# Side-chain swaps in a minibinder against ubp2

The target is the ubiquitin-specific protease ubp2 from Mucorales, possibly a single domain of it.

Target sequence: MSDTIFIAVHVGAGYLSRTKESKYTSACKKACLSAMAILKKDGSSIQAVTEAIKQLENDPSTNAGYGSNLSLTGKVECDASLMTGKTGTFGAIGAASGLRNPIETPYQMITETEKGLLSLGRIPPMFLAGKGAADWAKARGIPTVEDDELVEPNAQKTYLKHIQMLVDEQDSQNADLGHDTVGAICIDSNGDIAAGVSSGGISLKSPGRVGEAAMYGSGCWAQNEIRNLPGVACSTTGTGEQIMRTMFTYKCVERLLKEDDIQAAVVDALNKDFLESPMLNIYDQKSVGTIALRSQKSHGKTRVEFWFGHVTEDMGIGYLSGTMKAPKAFVSRKVSSNDKVVSRGWLIP

Starting binder: GGEEARKRRLRRIYIAQFDVSVRLYYAIRAKMERLGPGTPDYNDFEIILPFLAVNMARNIAYFADVSDDTAQRRRMERDMAAALQ

Backbone model:
Amino acid sequence: MSDTIFIAVHVGAGYLSRTKESKYTSACKKACLSAMAILKKDGSSIQAVTEAIKQLENDPSTNAGYGSNLSLTGKVECDASLMTGKTGTFGAIGAASGLRNPIETPYQMITETEKGLLSLGRIPPMFLAGKGAADWAKARGIPTVEDDELVEPNAQKTYLKHIQMLVDEQDSQNADLGHDTVGAICIDSNGDIAAGVSSGGISLKSPGRVGEAAMYGSGCWAQNEIRNLPGVACSTTGTGEQIMRTMFTYKCVERLLKEDDIQAAVVDALNKDFLESPMLNIYDQKSVGTIALRSQKSHGKTRVEFWFGHVTEDMGIGYLSGTMKAPKAFVSRKVSSNDKVVSRGWLIP
Amino acid sequence: GGEEARKRRLRRIYIAQFDVSVRLYYAIRAKMERLGPGTPDYNDFEIILPFLAVNMARNIAYFADVSDDTAQRRRMERDMAAALQ
Repeated sequence: MSDTIFIAVHVGAGYLSRTKESKYTSACKKACLSAMAILKKDGSSIQAVTEAIKQLENDPSTNAGYGSNLSLTGKVECDASLMTGKTGTFGAIGAASGLRNPIETPYQMITETEKGLLSLGRIPPMFLAGKGAADWAKARGIPTVEDDELVEPNAQKTYLKHIQMLVDEQDSQNADLGHDTVGAICIDSNGDIAAGVSSGGISLKSPGRVGEAAMYGSGCWAQNEIRNLPGVACSTTGTGEQIMRTMFTYKCVERLLKEDDIQAAVVDALNKDFLESPMLNIYDQKSVGTIALRSQKSHGKTRVEFWFGHVTEDMGIGYLSGTMKAPKAFVSRKVSSNDKVVSRGWLIP
Repeated sequence: GGEEARKRRLRRIYIAQFDVSVRLYYAIRAKMERLGPGTPDYNDFEIILPFLAVNMARNIAYFADVSDDTAQRRRMERDMAAALQ
């Protein structure tokens, strides 16, 4: 029995063109609806997060799965992870090619890890990379495809455009090389929290580059309410190296666990833990966005707070609760060039 | 009519992506000659060139899957052979 079920998604933080805004918001709404259908049938939060991210990965307008940015060698290499708050179990893949839905492999990794140790007491993996990840998935019947089947035609066009920019003008700095990521956070009818994230990474990345989406504590976090600590989840997007160098996601989670004001916690993480971090001194541009939920049971009712924040120009967001008539989705945009951070949120009824 | 319209759109895309790949191949070769071996940009271009060659061949194959235009396919094949020479 649950008094609140909730799903939220993002389709990245960075530059999200106004001409594609309806594609982004439609993708978010579809993902939220598919996940909510699972939740309303008493499905688990981890199942709902996985479904939401699969919908986003299949959408050609997002930088995850089909539609991903291409590496220097013109290939799709994906990073993805999931975390369940019920057991704290995490599964991830990095720089993996040939997976139709990258998020399905972390789901299977979590499922197997929760069954206990492997034969001879071997420890189940938290993270698999490259060819090993693809082979592991294939052995379990997870759908694989040829490398070129994930290359979406507009992604190919963008790749060639970016190569042309390398040839013509090294100093042209306004190229949108993309750091889009998709992700989701969820609480189900049992109060169990889950989070996930999936990304094709940055355009023209070195083959084998792994961003925050695959990294423990960096792409997502999920933690159930326990004793005096609230339940929390985050899913984070931006420049993966910067997110990892600052430990952003886990620092944001720590603030959410300790601070009463969720907006202040999110804003302080973005300003103090990220923008002001000396670990980012070498970068001209700093890029992060996150979605977060916090839950706490009080007097038999579960209260859910949903917040987002970003330092980028734009962030694509969608959400849906069990009592809402329809999902909400929008592209959050900075209003003034003087704004460092945009952050907003809601108490979910 | 949507299958024929889809094939016409795909044919245009594959030709365009092929032609851009050929032009980039020549441009990158010229840039690499000016840069000289051992610079970071040269090293990146050296990694990119084999993929542009693969991409030329790939777009010819994709074009052939959605078109019976043998003259166009042979033109693309000749242009690829000249570029990779």

Every structure and binding outcome here is a computer prediction, not a measurement.

## Round 1: I47→V and F51→P

Q: The starting binder has no reliable pose, so the contacts of its helix 2 residues I47 and F51 are unknown. Would a variant with I47→V and F51→P be preferred for engaging the target?

A: No, neither design is predicted to bind better, and the start remains the incumbent, or best design so far. The variant's placement is also uncertain. Proline usually disrupts helices, but there may be little interface to lose.

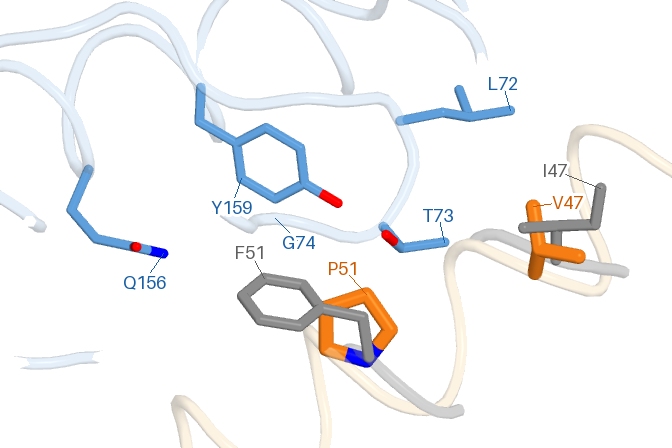
F51→P and I47→V near target L72, T73, G74, Q156 and Y159, with old side chains gray, new ones orange and target residues blue. Only one of the repeated predictions is pictured each time, with dashes for its possible hydrogen bonds; the text follows the consensus of the predictions, so the two can differ.

## Round 2: I47→T, F51→L and R58→Y

Q: I'm worried that I47→T, F51→L and R58→Y, at helix 2 positions with no known partners, might wreck binding. Should I be?

A: Yes, binding is predicted to worsen, and the start stays. Neither design docks convincingly, so contacts cannot explain why.

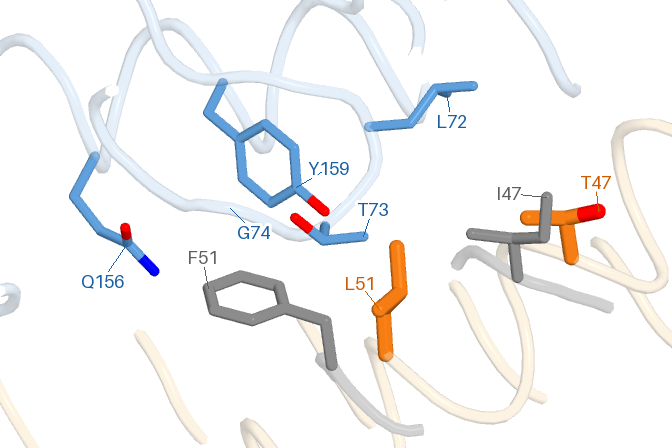
F51→L and I47→T near target L72, T73, G74, Q156 and Y159.

## Round 3: S21→Y, I47→L and V54→R

Q: S21→Y alters helix 1, while I47→L and V54→R alter helix 2. None of the old residues has assignable contacts. Does this variant lose affinity?

A: No, it gains predicted affinity and becomes the incumbent. A definite pose emerges: binder L47 rests against target L72, T73 and P207, Y21 hydrogen-bonds to target Q156 and meets L160, and R54 grazes target T73. Leucine may suit that largely nonpolar loop surface, though no swap is tested alone.

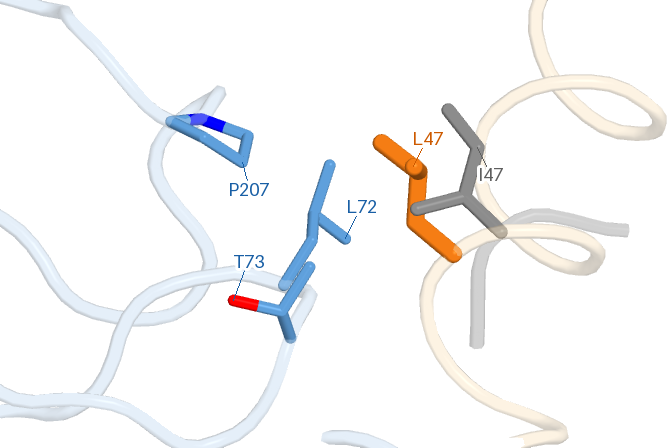
I47→L with target L72, T73 and P207.

## Round 4: I48→W and R54→Q

Q: On helix 2, binder I48 sits against target L72 and I163, and R54 grazes target T73. Is I48→W with R54→Q a gain-of-affinity pair?

A: No, it sharply reduces predicted affinity and is dropped. The pose becomes uncertain, perhaps because tryptophan is too bulky for the space isoleucine fills.

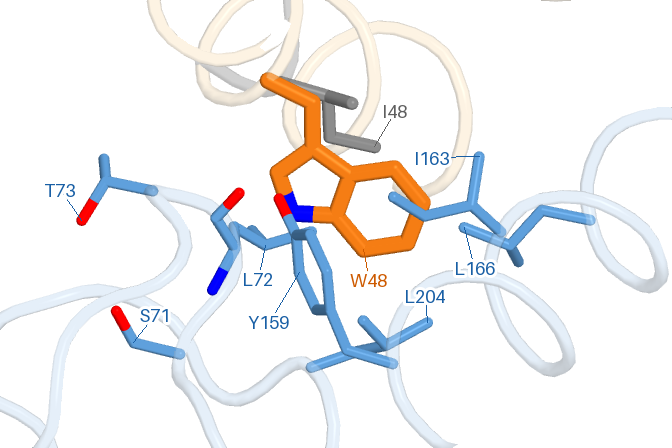
I48→W laid onto the incumbent's pose, near target L72, Y159, I163, L166 and L204.

## Round 5: P37→D, F51→N and D65→A

Q: Binder F51 lies against target T73, G74, Q156 and Y159, while P37 in the binder's loop and D65 on helix 2 make no lasting contact. Would I regret ordering P37→D, F51→N and D65→A?

A: Probably; modelled binding gets worse, so the incumbent holds. N51 keeps target T73 and hydrogen-bonds to Y159, and binder L24 picks up target L160. The new bond may not repay the cost of taking a polar amide out of water.

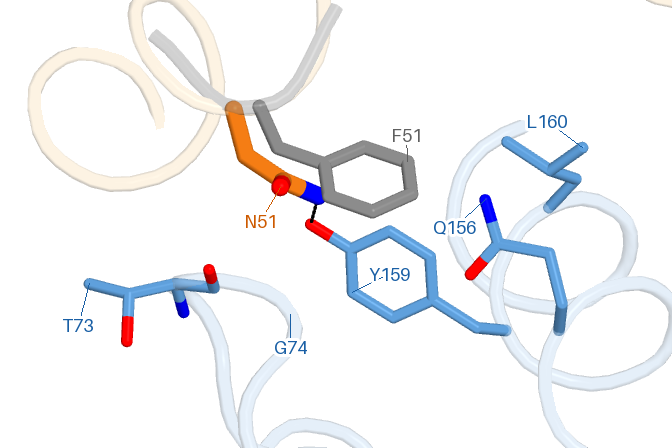
F51→N with target T73, G74, Q156, Y159 and L160.

## Round 6: V20→T and D41→L

Q: Neither V20 on helix 1 nor D41 on helix 2 consistently reaches the target. Would the V20→T, D41→L variant be preferred over the incumbent?

A: Yes, it is predicted to bind better, and both swaps carry forward. L41 settles against target L166, while T20 brushes target L160. Pairing two leucines plausibly extends the hydrophobic interface, although threonine may also contribute.

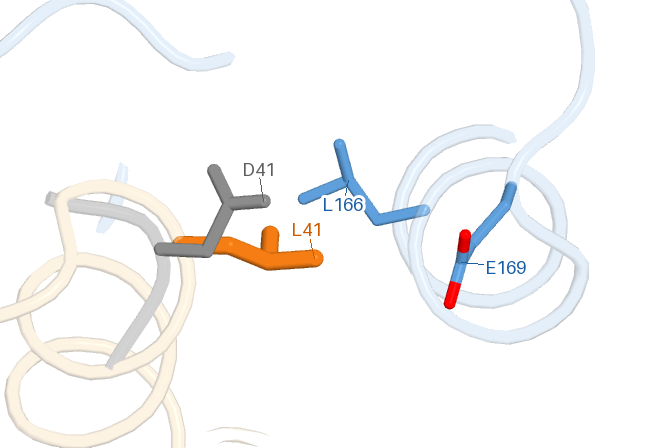
D41→L with target L166 and E169.

## Round 7: R23→I and L47→F

Q: R23 on helix 1 hydrogen-bonds to target Q164, and binder L47 contacts target L72, T73 and P207. Should I worry that R23→I and L47→F might wreck binding?

A: Yes, binding is predicted to weaken, and neither swap stays. I23 has no stable partner, while F47 keeps leucine's neighbors. The lost hydrogen bond is a likely cost, and the larger ring finds nothing new to offset it.

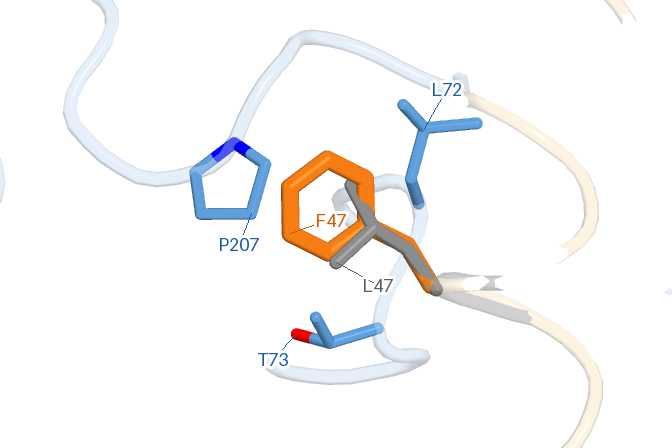
L47→F with target L72, T73 and P207.

## Round 8: D44→F and F45→V

Q: On helix 2, D44 touches target L72, and F45 covers target L166 and V167. Does the variant with D44→F and F45→V lose affinity?

A: Yes, a great deal of predicted affinity is lost, so the incumbent remains. The variant has no dependable pose. Valine may be too small to cover the hydrophobic patch, or F44 may crowd the target's loop.

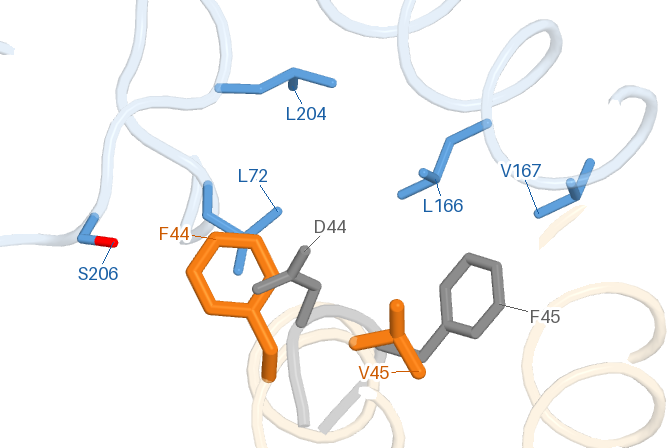
D44→F and F45→V with target L72, L166, V167, L204 and S206.

## Round 9: Y21→S and F51→A

Q: Binder Y21 hydrogen-bonds to target Q156 and meets L160, while binder F51 spans target T73, G74, Q156 and Y159. Do Y21→S and F51→A bring a gain in affinity?

A: Yes, computed affinity improves, making this the incumbent. S21 only skims target L160, and A51 keeps just target T73. Elsewhere, binder T20 closes onto target L160, L41 reaches target E169, and R54 hydrogen-bonds to the target's T73 backbone. Removing two rings may let the helices seat more snugly.

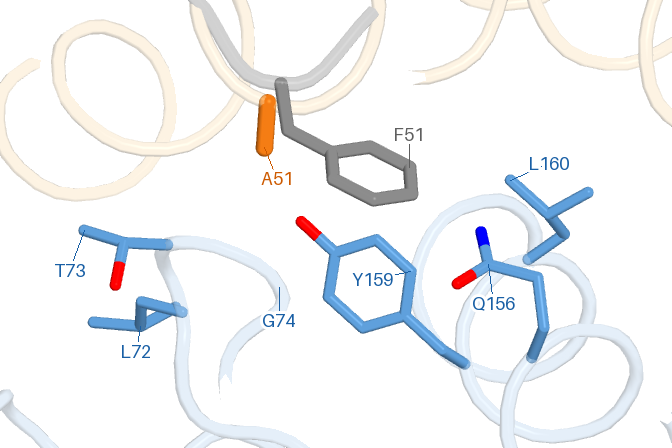
F51→A with target L72, T73, G74, Q156, Y159 and L160.

## Round 10: T20→V and I28→Y

Q: On helix 1, T20 leans on target L160 and I28 on target V167. Is T20→V with I28→Y something I'd regret ordering?

A: Probably; predicted binding gets much worse, and the pair is discarded. V20 retains target L160, while Y28 contacts target I163 and V167 and hydrogen-bonds to the I163 backbone. Binder Q17 gains a hydrogen bond to target Q156, but L24 loses target L160 and L41 loses target L166 and E169. The tyrosine may wedge neighboring contacts apart.

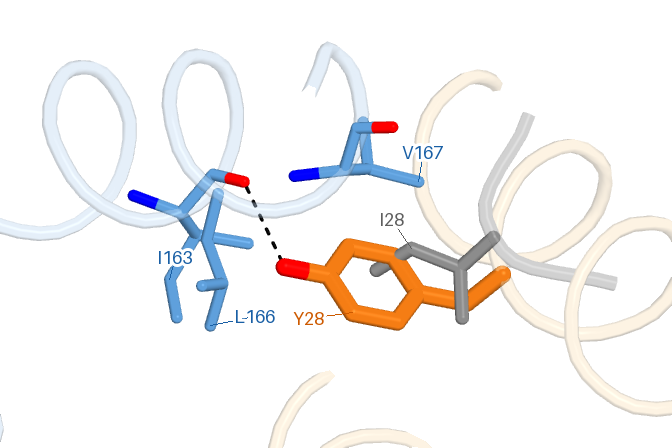
I28→Y with target I163, L166 and V167.

## Round 11: S21→W, I48→W and R58→S

Q: Binder S21 skims target L160, and I48 meets target L72 and I163. Binder R58 lies against target D148, forming a salt bridge, and hydrogen-bonds to Q156. Would a variant with S21→W, I48→W and R58→S be preferred?

A: No, the incumbent is predicted to bind far better and stays. As in round 4, a design carrying W48 cannot be placed reliably. That suggests crowding, though the second tryptophan and the missing salt bridge could also matter.

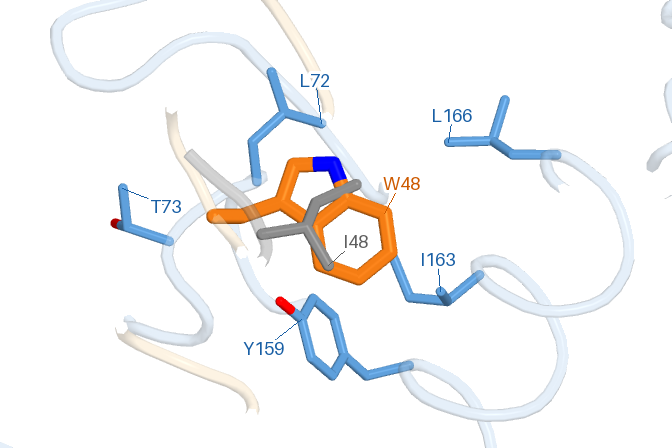
I48→W laid onto the incumbent's pose, near target L72, T73, Y159, I163 and L166.

## Round 12: L24→R and A51→V

Q: L24 on helix 1 nestles among target L160, I163 and Q164, and binder A51 touches target T73. I'm worried L24→R and A51→V might wreck binding. Should I be?

A: Yes, binding is predicted to worsen greatly, and both swaps are rejected. R24 keeps those neighbors and hydrogen-bonds to target Q164 and the L160 backbone, while V51 adds target Y159. However, binder R23 loses target Q164, L47 loses target L72, and I28 shifts from target V167 to I163, leaving V167 to binder A27. A charge on this hydrophobic patch may cost more than its bonds return.

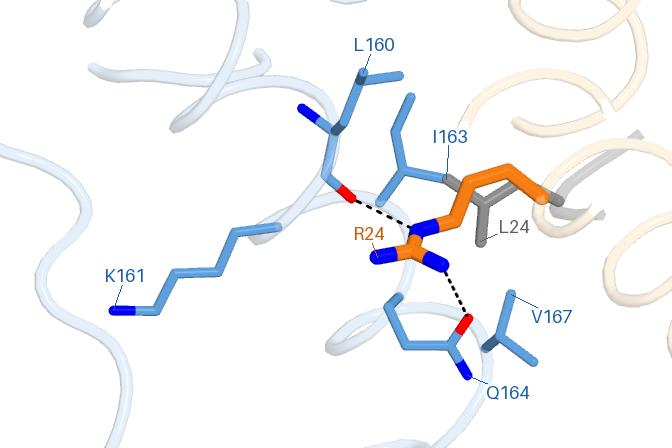
L24→R with target L160, K161, I163, Q164 and V167.

## Round 13: L24→G and Y62→H

Q: Binder L24 contacts target L160, I163 and Q164, while Y62 on helix 2 just reaches target D148. Does the L24→G, Y62→H variant lose affinity?

A: Yes, modelled affinity falls, leaving the incumbent in place. Neither new residue holds a contact, and binder R23 loses its bond to target Q164. Glycine removes the hydrophobic side chain and may also loosen the helix.

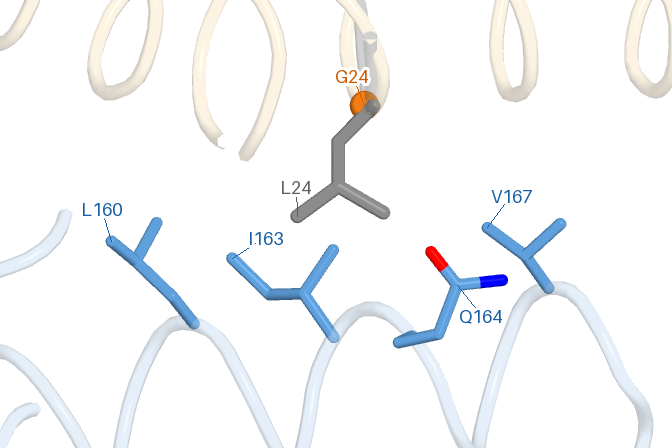
L24→G with target L160, I163, Q164 and V167.

## Round 14: Q17→L and I28→V

Q: On helix 1, Q17 rests on target Q156 and I28 on target V167. Are Q17→L and I28→V together a gain-of-affinity change?

A: Yes, predicted affinity improves, and the variant becomes the incumbent. L17 spans target P153, Q156 and K157, while V28 lightly touches target I163 and V167. Binder Y14 gains target P153, and L52 gains target I163. Binder R58 trades its hydrogen bond with target Q156 for one with the G74 backbone, and R54 no longer sits near the like-charged target K75. Leucine probably suits the proline ring and the nonpolar stems beside it, though the two swaps' effects cannot be separated.

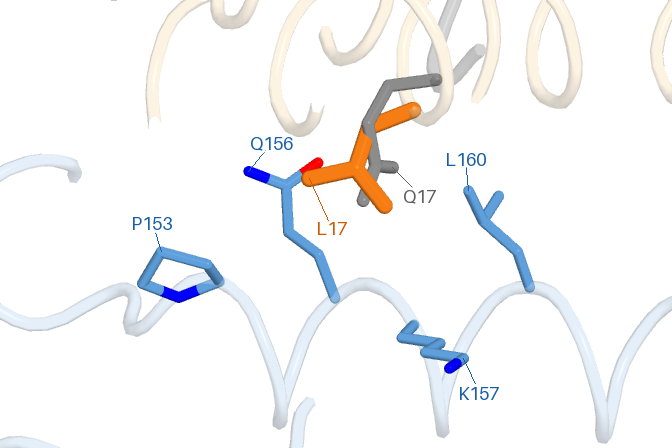
Q17→L with target P153, Q156, K157 and L160.

## Round 15: D44→E and I48→M

Q: Binder D44 touches target L72, and I48 meets target L72 and I163. Would I regret ordering D44→E with I48→M?

A: Probably; binding is expected to get worse, so neither is kept. E44 retains target L72, but M48 leaves it, contacting target I163, L166 and L204. Binder A51 gains target Y159, yet Y14, K31 and L41 lose contacts with target P153, V167 and E169, respectively, and binder R54 again approaches target K75. The longer side chains may nudge the binder out of register.

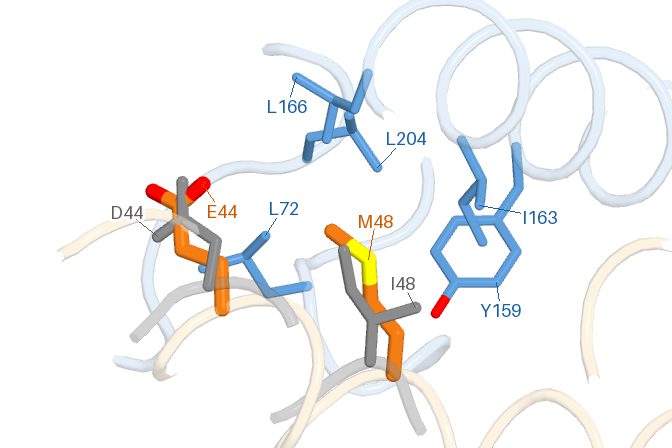
I48→M and D44→E with target L72, Y159, I163, L166 and L204.

## What this target wants from a binder

The best design comes from round 14 and is predicted to bind far better than the start, with a well-defined interface. It carries Q17→L, V20→T, I28→V, D41→L, I47→L, F51→A and V54→R.

Final binder: GGEEARKRRLRRIYIALFDTSVRLYYAVRAKMERLGPGTPLYNDFELILPALARNMARNIAYFADVSDDTAQRRRMERDMAAALQ

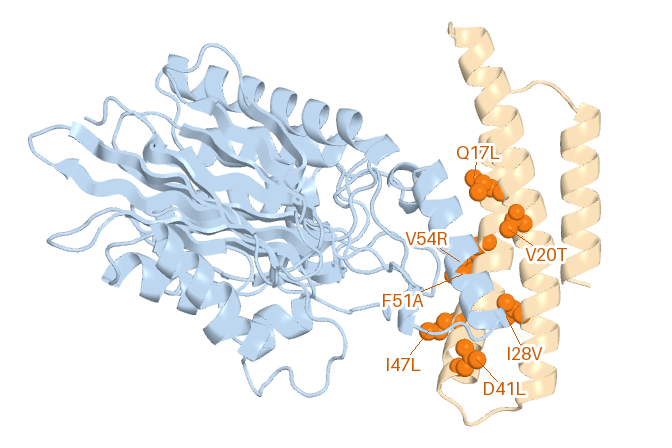
The whole final complex, with the target pale blue, the binder pale orange and side chains that differ from the start as orange spheres.

The predictions favor a hydrophobic face along the target helix from P153 to V167, supplied by binder L17, L24, L41, F45, I48 and L52. Binder L47 and I48 cover target L72, and a small A51 sits against target T73.

Around that core, the favored design uses polar groups. Binder R23 hydrogen-bonds to target Q164, N55 and N59 to target Q156, and R54 and R58 to the target's loop backbone. Binder K31 and R58 form salt bridges with target E169 and D148, respectively.

Because swaps come in groups, single-position lessons remain inferences. The predictions favor keeping binder D44, F45 and I48, and avoiding large rings at 28 and 48, arginine or glycine at 24, and removal of the arginines at 23 and 58. Above all, they favor side chains sized to let the whole face settle, since extra contacts at one position can come with losses elsewhere.